# Minibinder mutants against a DUF2383 domain-containing protein

Our target is a DUF2383 domain-containing protein from Cytophagales.

Target sequence: MEAKATQALVNELIETLKDGQKGYAEAMTDVEDAQLKDTFKKYAAQRASYITELEDQMFKLDLKPDEESSITGTVHRAWINLKGALTSKDNKSILSECERGEDYAKTAYQTALKAQDLPGTLKTVIEKQYQGVQEAHNNIRAMRDSAK

Starting binder: SDIEDRLAKLDKMYRAIMRDLRMMRRRIISKAEMLRLIRQNKRLVKRQLKKNKGKYAKVLRVWLKALKKRLKKVENED

This is the structural model for those sequences.
Amino acid sequence: MEAKATQALVNELIETLKDGQKGYAEAMTDVEDAQLKDTFKKYAAQRASYITELEDQMFKLDLKPDEESSITGTVHRAWINLKGALTSKDNKSILSECERGEDYAKTAYQTALKAQDLPGTLKTVIEKQYQGVQEAHNNIRAMRDSAK
Amino acid sequence: SDIEDRLAKLDKMYRAIMRDLRMMRRRIISKAEMLRLIRQNKRLVKRQLKKNKGKYAKVLRVWLKALKKRLKKVENED
């Protein structure tokens, strides 16, 4: 896999994680339920940890930040902001928005892992993070389905 | 409802734009295909701008600006 392709892939994941971190931070302030606040805080922290891990991988691989990463993120953020403005602030609605954000992250990781010839240590890091994203997605969905 | 139909249409456009931008960012399609997809997405966004106001038009203007920025980069860097 070419260095430019690897660089673009990792930068896309970092941007996705930053969007998710912000999304959980906002959800945490929007809910009153202490359990939900703790869950959203946990997942915001998880996203921050994953960003650090990927930044470390970029440094080790001599990869550069993608200055163009804001175009994809700009399209995504505008859409999420519209959806947020139309969403009521009840727990189920907030959890539904979180689940959509998790689905977005899950798709980004799935796509990244289909790439051929990822550096072995990078692939291992991404695979582990993907497991964590899948677990978060499942938990958020379960909490949403249990919300009345 | 009209709101549900509007959101479904914009969601379909969002998914198509995101898929195309990801392919371009990863450089897995040719320059010619990148230009074709950007122009196609721009046409679709412009069409929807004529049909939408308020917060929906605001999103579409952001998308159009992003697509114009991507077009300029593809034209200038390759």

Every structure and effect we discuss is a model's prediction, and none has been checked in the lab.

## Around the target's W79

Our first mutant combines L10V, Y56K and V62W on the starting binder. In the template, meaning our best design so far, L10 rests on the target's W79, Y56 on its L82 and L86, and V62 on its A78. The result is a large predicted loss. The model cannot place this binder with confidence, so we have no new contacts to read. Three nonpolar contacts are disturbed at once, by shrinking, charging and enlarging a side chain, and we cannot single out a cause.

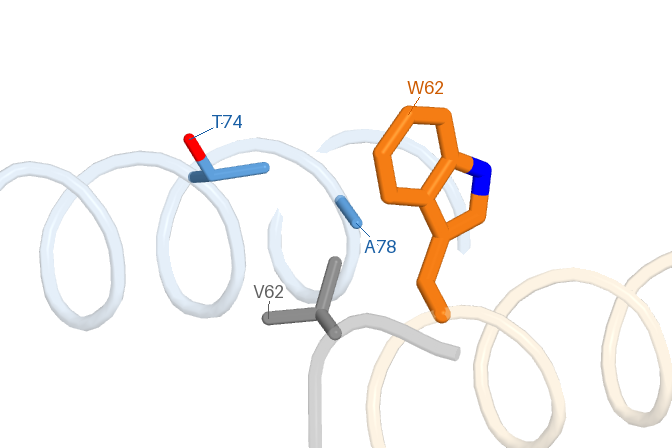
V62W beside target T74 and A78, with the old side chain in gray, the new one in orange and target residues in blue. These views use one predicted model apiece and draw its polar contacts as dashes; the text counts only contacts that most of the models share.

Next, take D11I, where the aspartate also lies against the target's W79. This is predicted to be very harmful, again with no reliable binding geometry. Isoleucine might seem a natural partner for tryptophan, but the target's K83 is nearby, and the site probably prefers a negative charge.

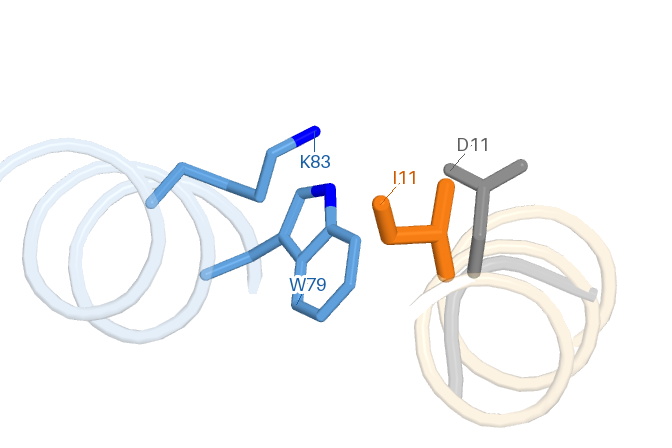
D11I laid onto the earlier design's pose, with target W79 and K83.

## The target's E12 and its surroundings

Now we replace three arginines through R25N, R26Y and R70Q. R25 forms salt bridges with the target's E15 and D66, hydrogen-bonds to its N11 backbone, and touches its E12 and S69. R26 pairs with target E12 and touches T111, while R70 pairs with target E68 and touches I71.

We get a predicted gain, and this mutant becomes the template. N25 hydrogen-bonds to target T72, and Q70 stays on target I71. Y26 spreads over the target's L9, E12, T111 and A112, with a hydrogen bond to E12. Binder R22 also picks up a hydrogen bond to target T107, though a few packing contacts disappear. The ring's broad coverage may outweigh the lost salt bridges, but the three mutations share the credit.

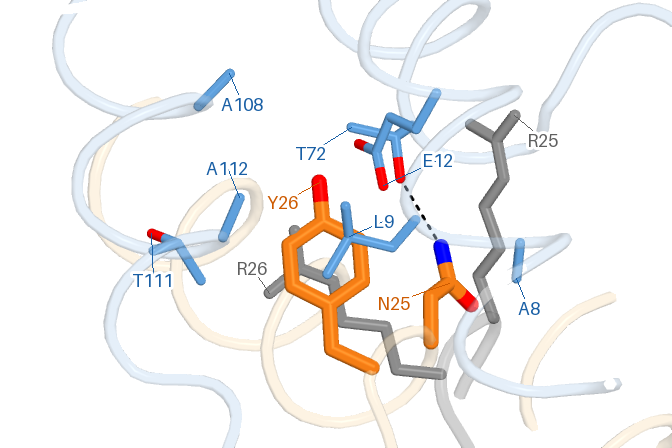
R26Y and R25N among target A8, L9, E12, T72, A108, T111 and A112.

## Facing the target's H76, R100 and D103

What about Y14R? The tyrosine hydrogen-bonds to target H76 and lies against both H76 and W79. Arginine is predicted to be harmful. It keeps the hydrogen bond and the W79 contact but no longer packs against H76, and binder R22 loses its bonds to target Y104 and T107. A long, positive side chain may fit poorly so near the target's R100.

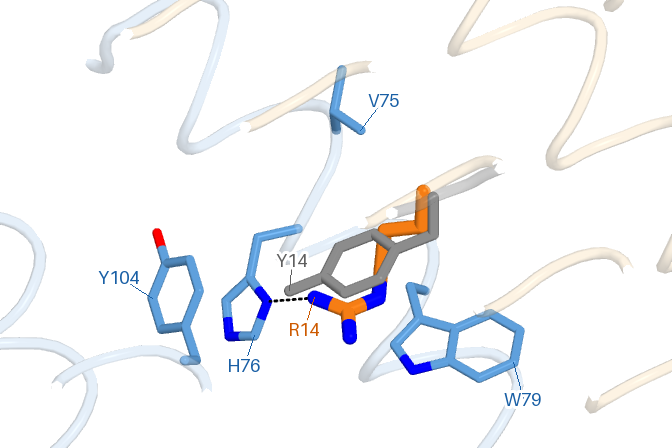
Y14R with target V75, H76, W79 and Y104.

One residue along, R15Y replaces an arginine that forms a salt bridge with target D103. The swap is predicted to be harmless, with no advantage, so the template stays. Tyrosine touches D103 and hydrogen-bonds to it, which suggests that a neutral donor can stand in for the charge.

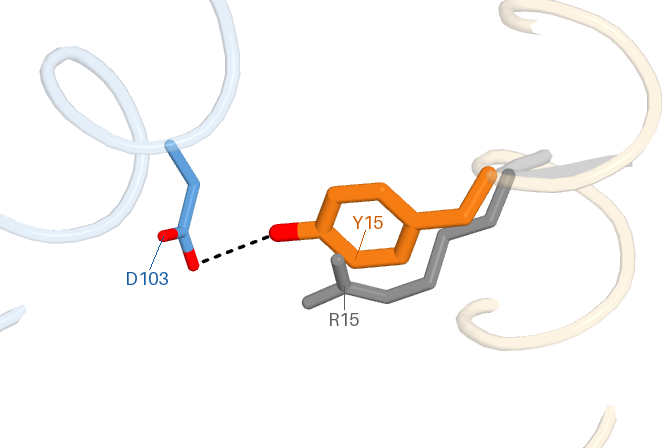
R15Y next to target D103.

With Y14N, we again exchange the ring that sits on the target's H76 and W79. Here we see a large predicted gain, and we carry N14 forward. Asparagine keeps the W79 contact and hydrogen-bonds to the target's V75 backbone and to R100. Binder D11 now forms salt bridges with target K83 and R100, although binder L7 leaves target L86 and binder R15 comes close to the like charge of R100. A compact, neutral, polar side chain probably lets this whole network settle into place.

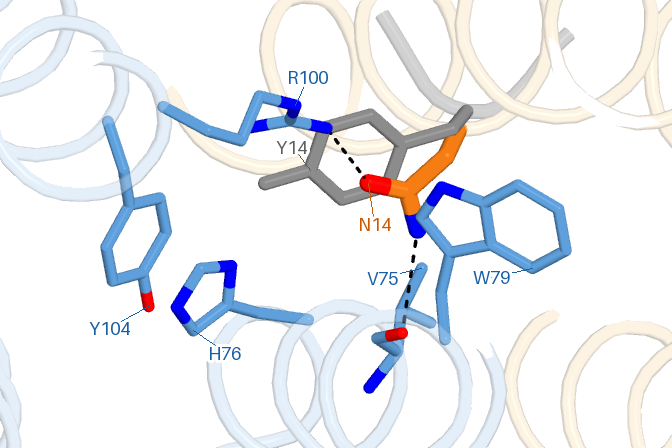
Y14N with target V75, H76, W79, R100 and Y104.

## The target's I71 and the helix from R100 to T111

On the binder's third helix, K69 leans on target I71, and we try K69I. The prediction is essentially unchanged, so we keep lysine. Isoleucine touches the same residue, suggesting that either hydrocarbon surface will do.

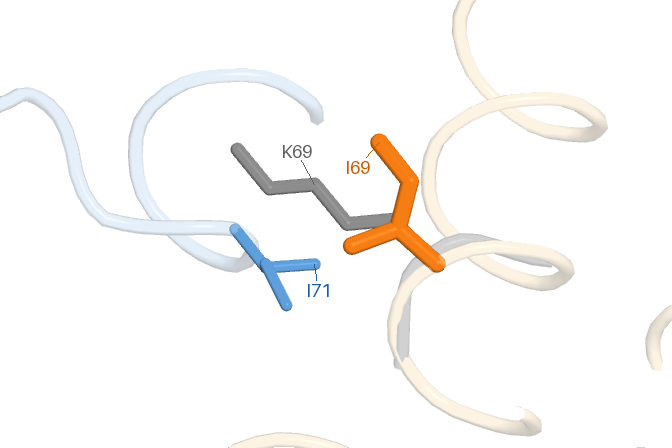
K69I against target I71.

The next mutant carries D11T, R22S and M23N. D11 packs against and hydrogen-bonds to target W79, besides its salt bridges to K83 and R100. R22 touches the target's T72, Y104, A108 and T111, and hydrogen-bonds to T107 and the Y104 backbone. M23 only grazes target T111. Together they bring a large predicted loss, and the model finds no convincing complex. Stripping two well-connected side chains is a plausible cause, though this mutant cannot separate their effects.

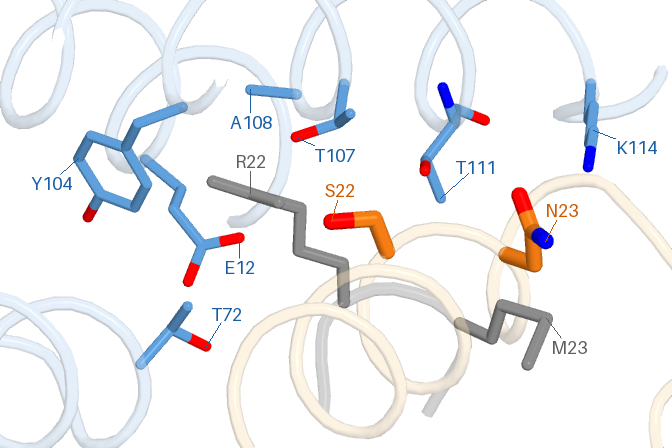
R22S and M23N laid onto the earlier design's pose, with target E12, T72, Y104, T107, A108, T111 and K114.

Now consider a charge reversal, R15E. The arginine pairs with target D103 while lying against the positively charged target R100. Glutamate gives a predicted loss. It does form a salt bridge with R100, but the D103 contact goes, and binder R27 ends up near the like charge of target K4. Both arginine and tyrosine can donate a hydrogen bond to D103, so engaging that aspartate may matter more than relieving the repulsion.

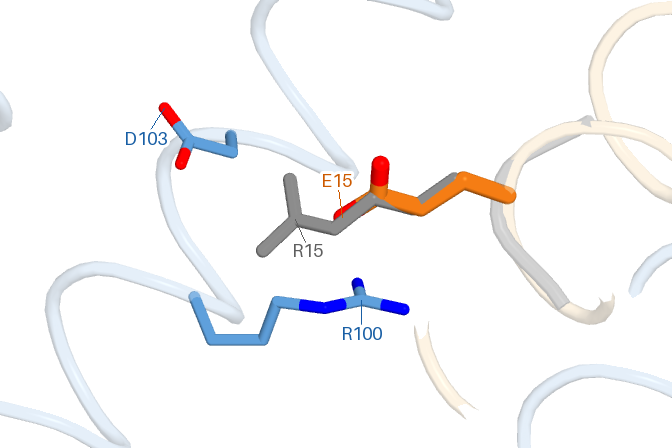
R15E with target R100 and D103.

## From the target's L9 to its A115

In the loop after the binder's first helix, I28 touches target T111 and K114. I28L is predicted to be harmful. Leucine keeps K114 but trades T111 for A115, a small shift that does not obviously explain the result.

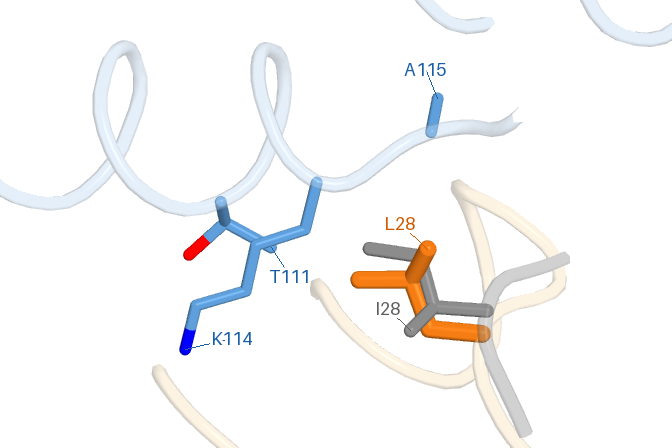
I28L with target T111, K114 and A115.

Y26L replaces the ring that covers the target's L9, E12, T111 and A112 and hydrogen-bonds to E12. This too is a predicted loss. Leucine reaches only L9 and T111, while binder R22 loses its bond to target T107 and binder I28 slips off T111. The patch seems to need a broader side chain, which may also steady its neighbors.

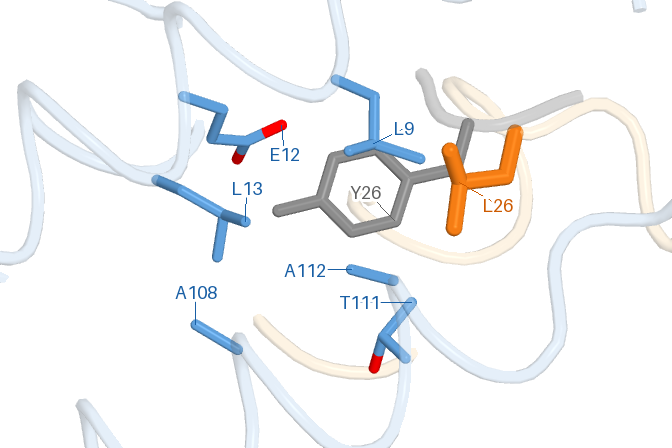
Y26L among target L9, E12, L13, A108, T111 and A112.

## Around the target's Y104 and T111

In the middle of the interface, binder M18 touches target T72, V75, H76 and Y104. M18I is predicted to be helpful, and it joins the template. Isoleucine keeps all of those partners except V75, and binder R22 comes away from target T72. The contacts alone do not explain the gain; perhaps a shorter, less flexible side chain fits more snugly.

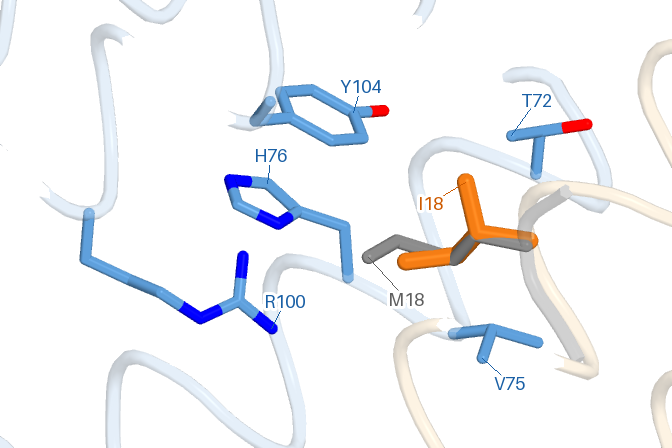
M18I with target T72, V75, H76, R100 and Y104.

On this template we repeat I28L, with the isoleucine still on target T111 and K114. This time the mutation is predicted to be harmless, though it offers no reason to switch. Leucine again touches K114 and A115. The same contacts have now accompanied two different outcomes, so any preference for isoleucine looks weak or dependent on context.

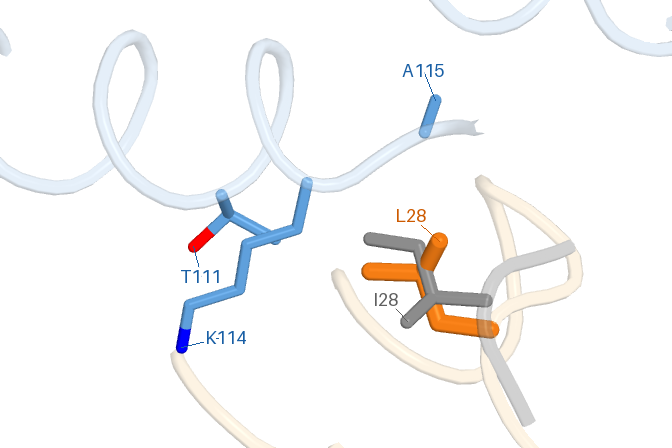
The repeated I28L with target T111, K114 and A115.

R22L changes the arginine that lies along target Y104, A108 and T111 and hydrogen-bonds to T107 and the Y104 backbone. The predicted loss is large. Leucine finds plenty to touch, namely the target's E12, T72, T107, A108 and T111, but it leaves Y104 and makes neither hydrogen bond. Packing alone apparently cannot replace arginine's reach and polar tip.

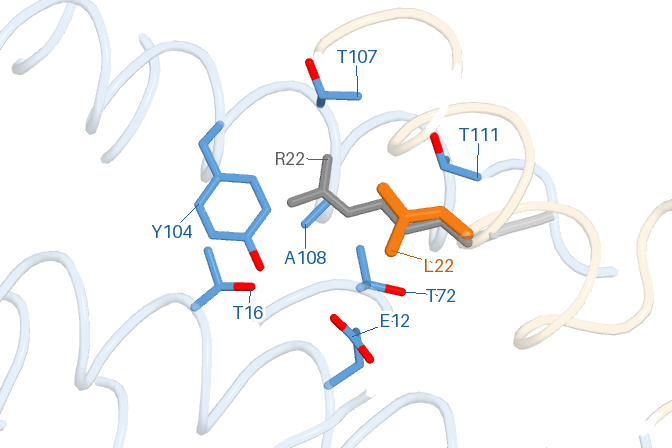
R22L among target E12, T16, T72, Y104, T107, A108 and T111.

Now we combine N14H, Y26F and Y56F. N14 touches target W79 and hydrogen-bonds to R100 and the V75 backbone. Y26 covers the target's L9, E12, T111 and A112, and Y56 lies on its L82 and L86. The combination is predicted to be neutral, and the template stands. Both phenylalanines keep the tyrosines' contacts, while H14 hydrogen-bonds to target H76 and R100 and packs against H76 and W79. The two hydroxyls look dispensable, and histidine seems a workable polar substitute, although opposing effects could be cancelling.

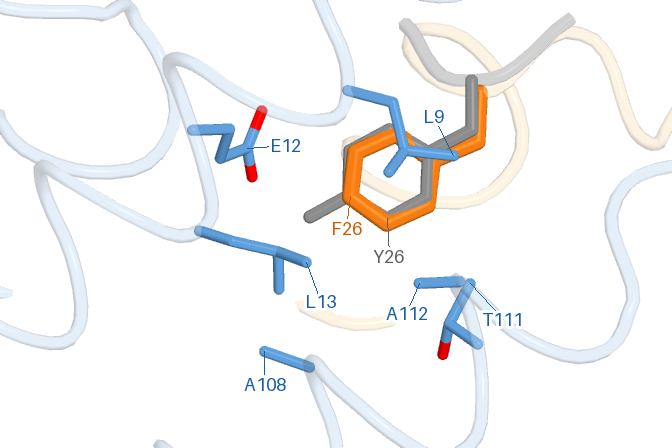
Y26F among target L9, E12, L13, A108, T111 and A112.

## Along the target's I71 to L86 helix

Binder A66 makes only glancing contact with target I71 and V75. Is there room for A66W? The mutation is predicted to be very harmful, and no dependable pose emerges. Most likely the gap is too narrow for tryptophan, so a light contact need not mean spare space.

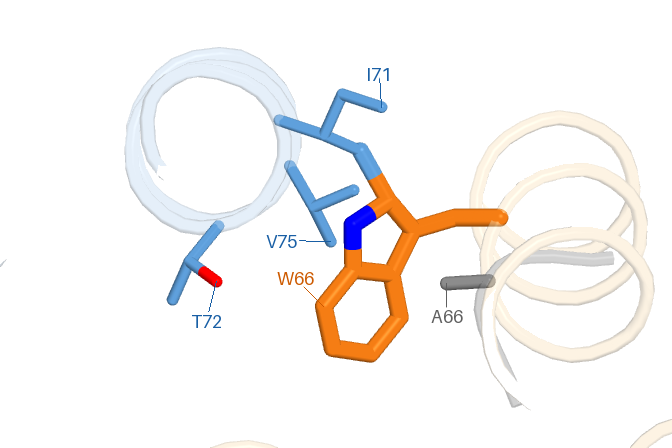
A66W near target I71, T72 and V75.

N14M tests the asparagine that touches target W79 and bonds to R100 and the V75 backbone. We see a predicted loss. Methionine packs against target H76 and W79 but makes no hydrogen bonds, and binder R15 stops packing on R100. Alongside the other residues tried here, this points to a preference for something compact and polar that can engage R100.

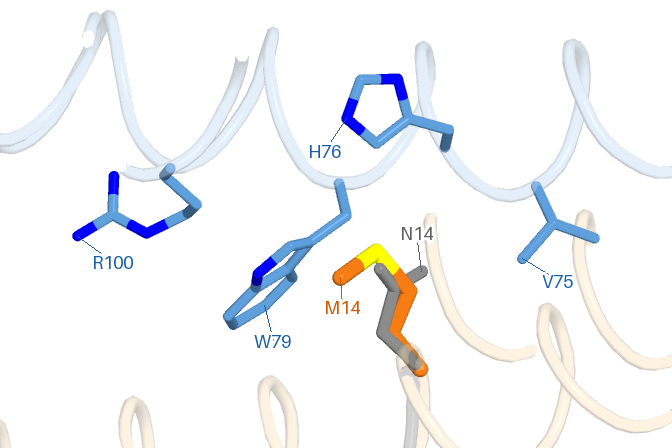
N14M with target V75, H76, W79 and R100.

Binder K55 lies across target L82 and L86, and we try K55H. It is predicted to make no real difference, so lysine stays. Histidine touches only L82, which suggests that this position's contact with L86 contributes little.

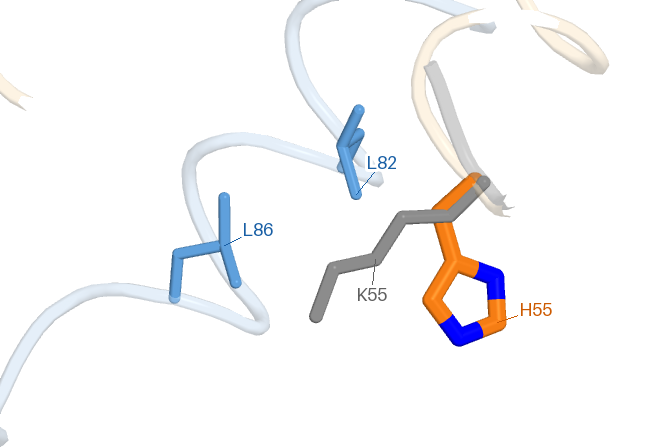
K55H with target L82 and L86.

## What the target wants

Our best design carries Y14N, M18I, R25N, R26Y and R70Q. It shows a large predicted gain over the starting binder, and the model is confident in its interface.

Final binder: SDIEDRLAKLDKMNRAIIRDLRMMNYRIISKAEMLRLIRQNKRLVKRQLKKNKGKYAKVLRVWLKALKKQLKKVENED

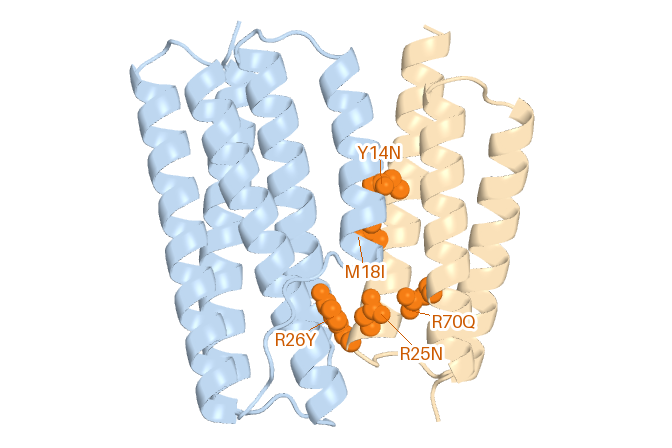
The final complex, with the target in pale blue, the binder in pale orange and the side chains that differ from the start as orange spheres.

The predictions favor a binder whose first helix mixes packing with well-placed polar groups. Around the target's W79, K83 and R100, that means aspartate at binder position 11 and a compact, neutral hydrogen-bonding residue at 14, with asparagine the best supported. Position 15 does best with a donor for target D103, and position 18 with isoleucine against target T72, H76 and Y104. Arginine at 22 ties into target Y104 and T107, while an aromatic ring at 26 covers target L9, E12, T111 and A112.

In the model, binder L7, L10, I17 and L21, together with Y56, V59, V62 and W63 on the third helix, supply packing along the target's I71 to L86 helix, though none is tested alone. Binder positions 55 and 69 appear tolerant.

The predictions argue against purely hydrophobic replacements at binder positions 11, 14 and 22, as well as arginine at 14, glutamate at 15, leucine at 26 and a bulky ring at 66.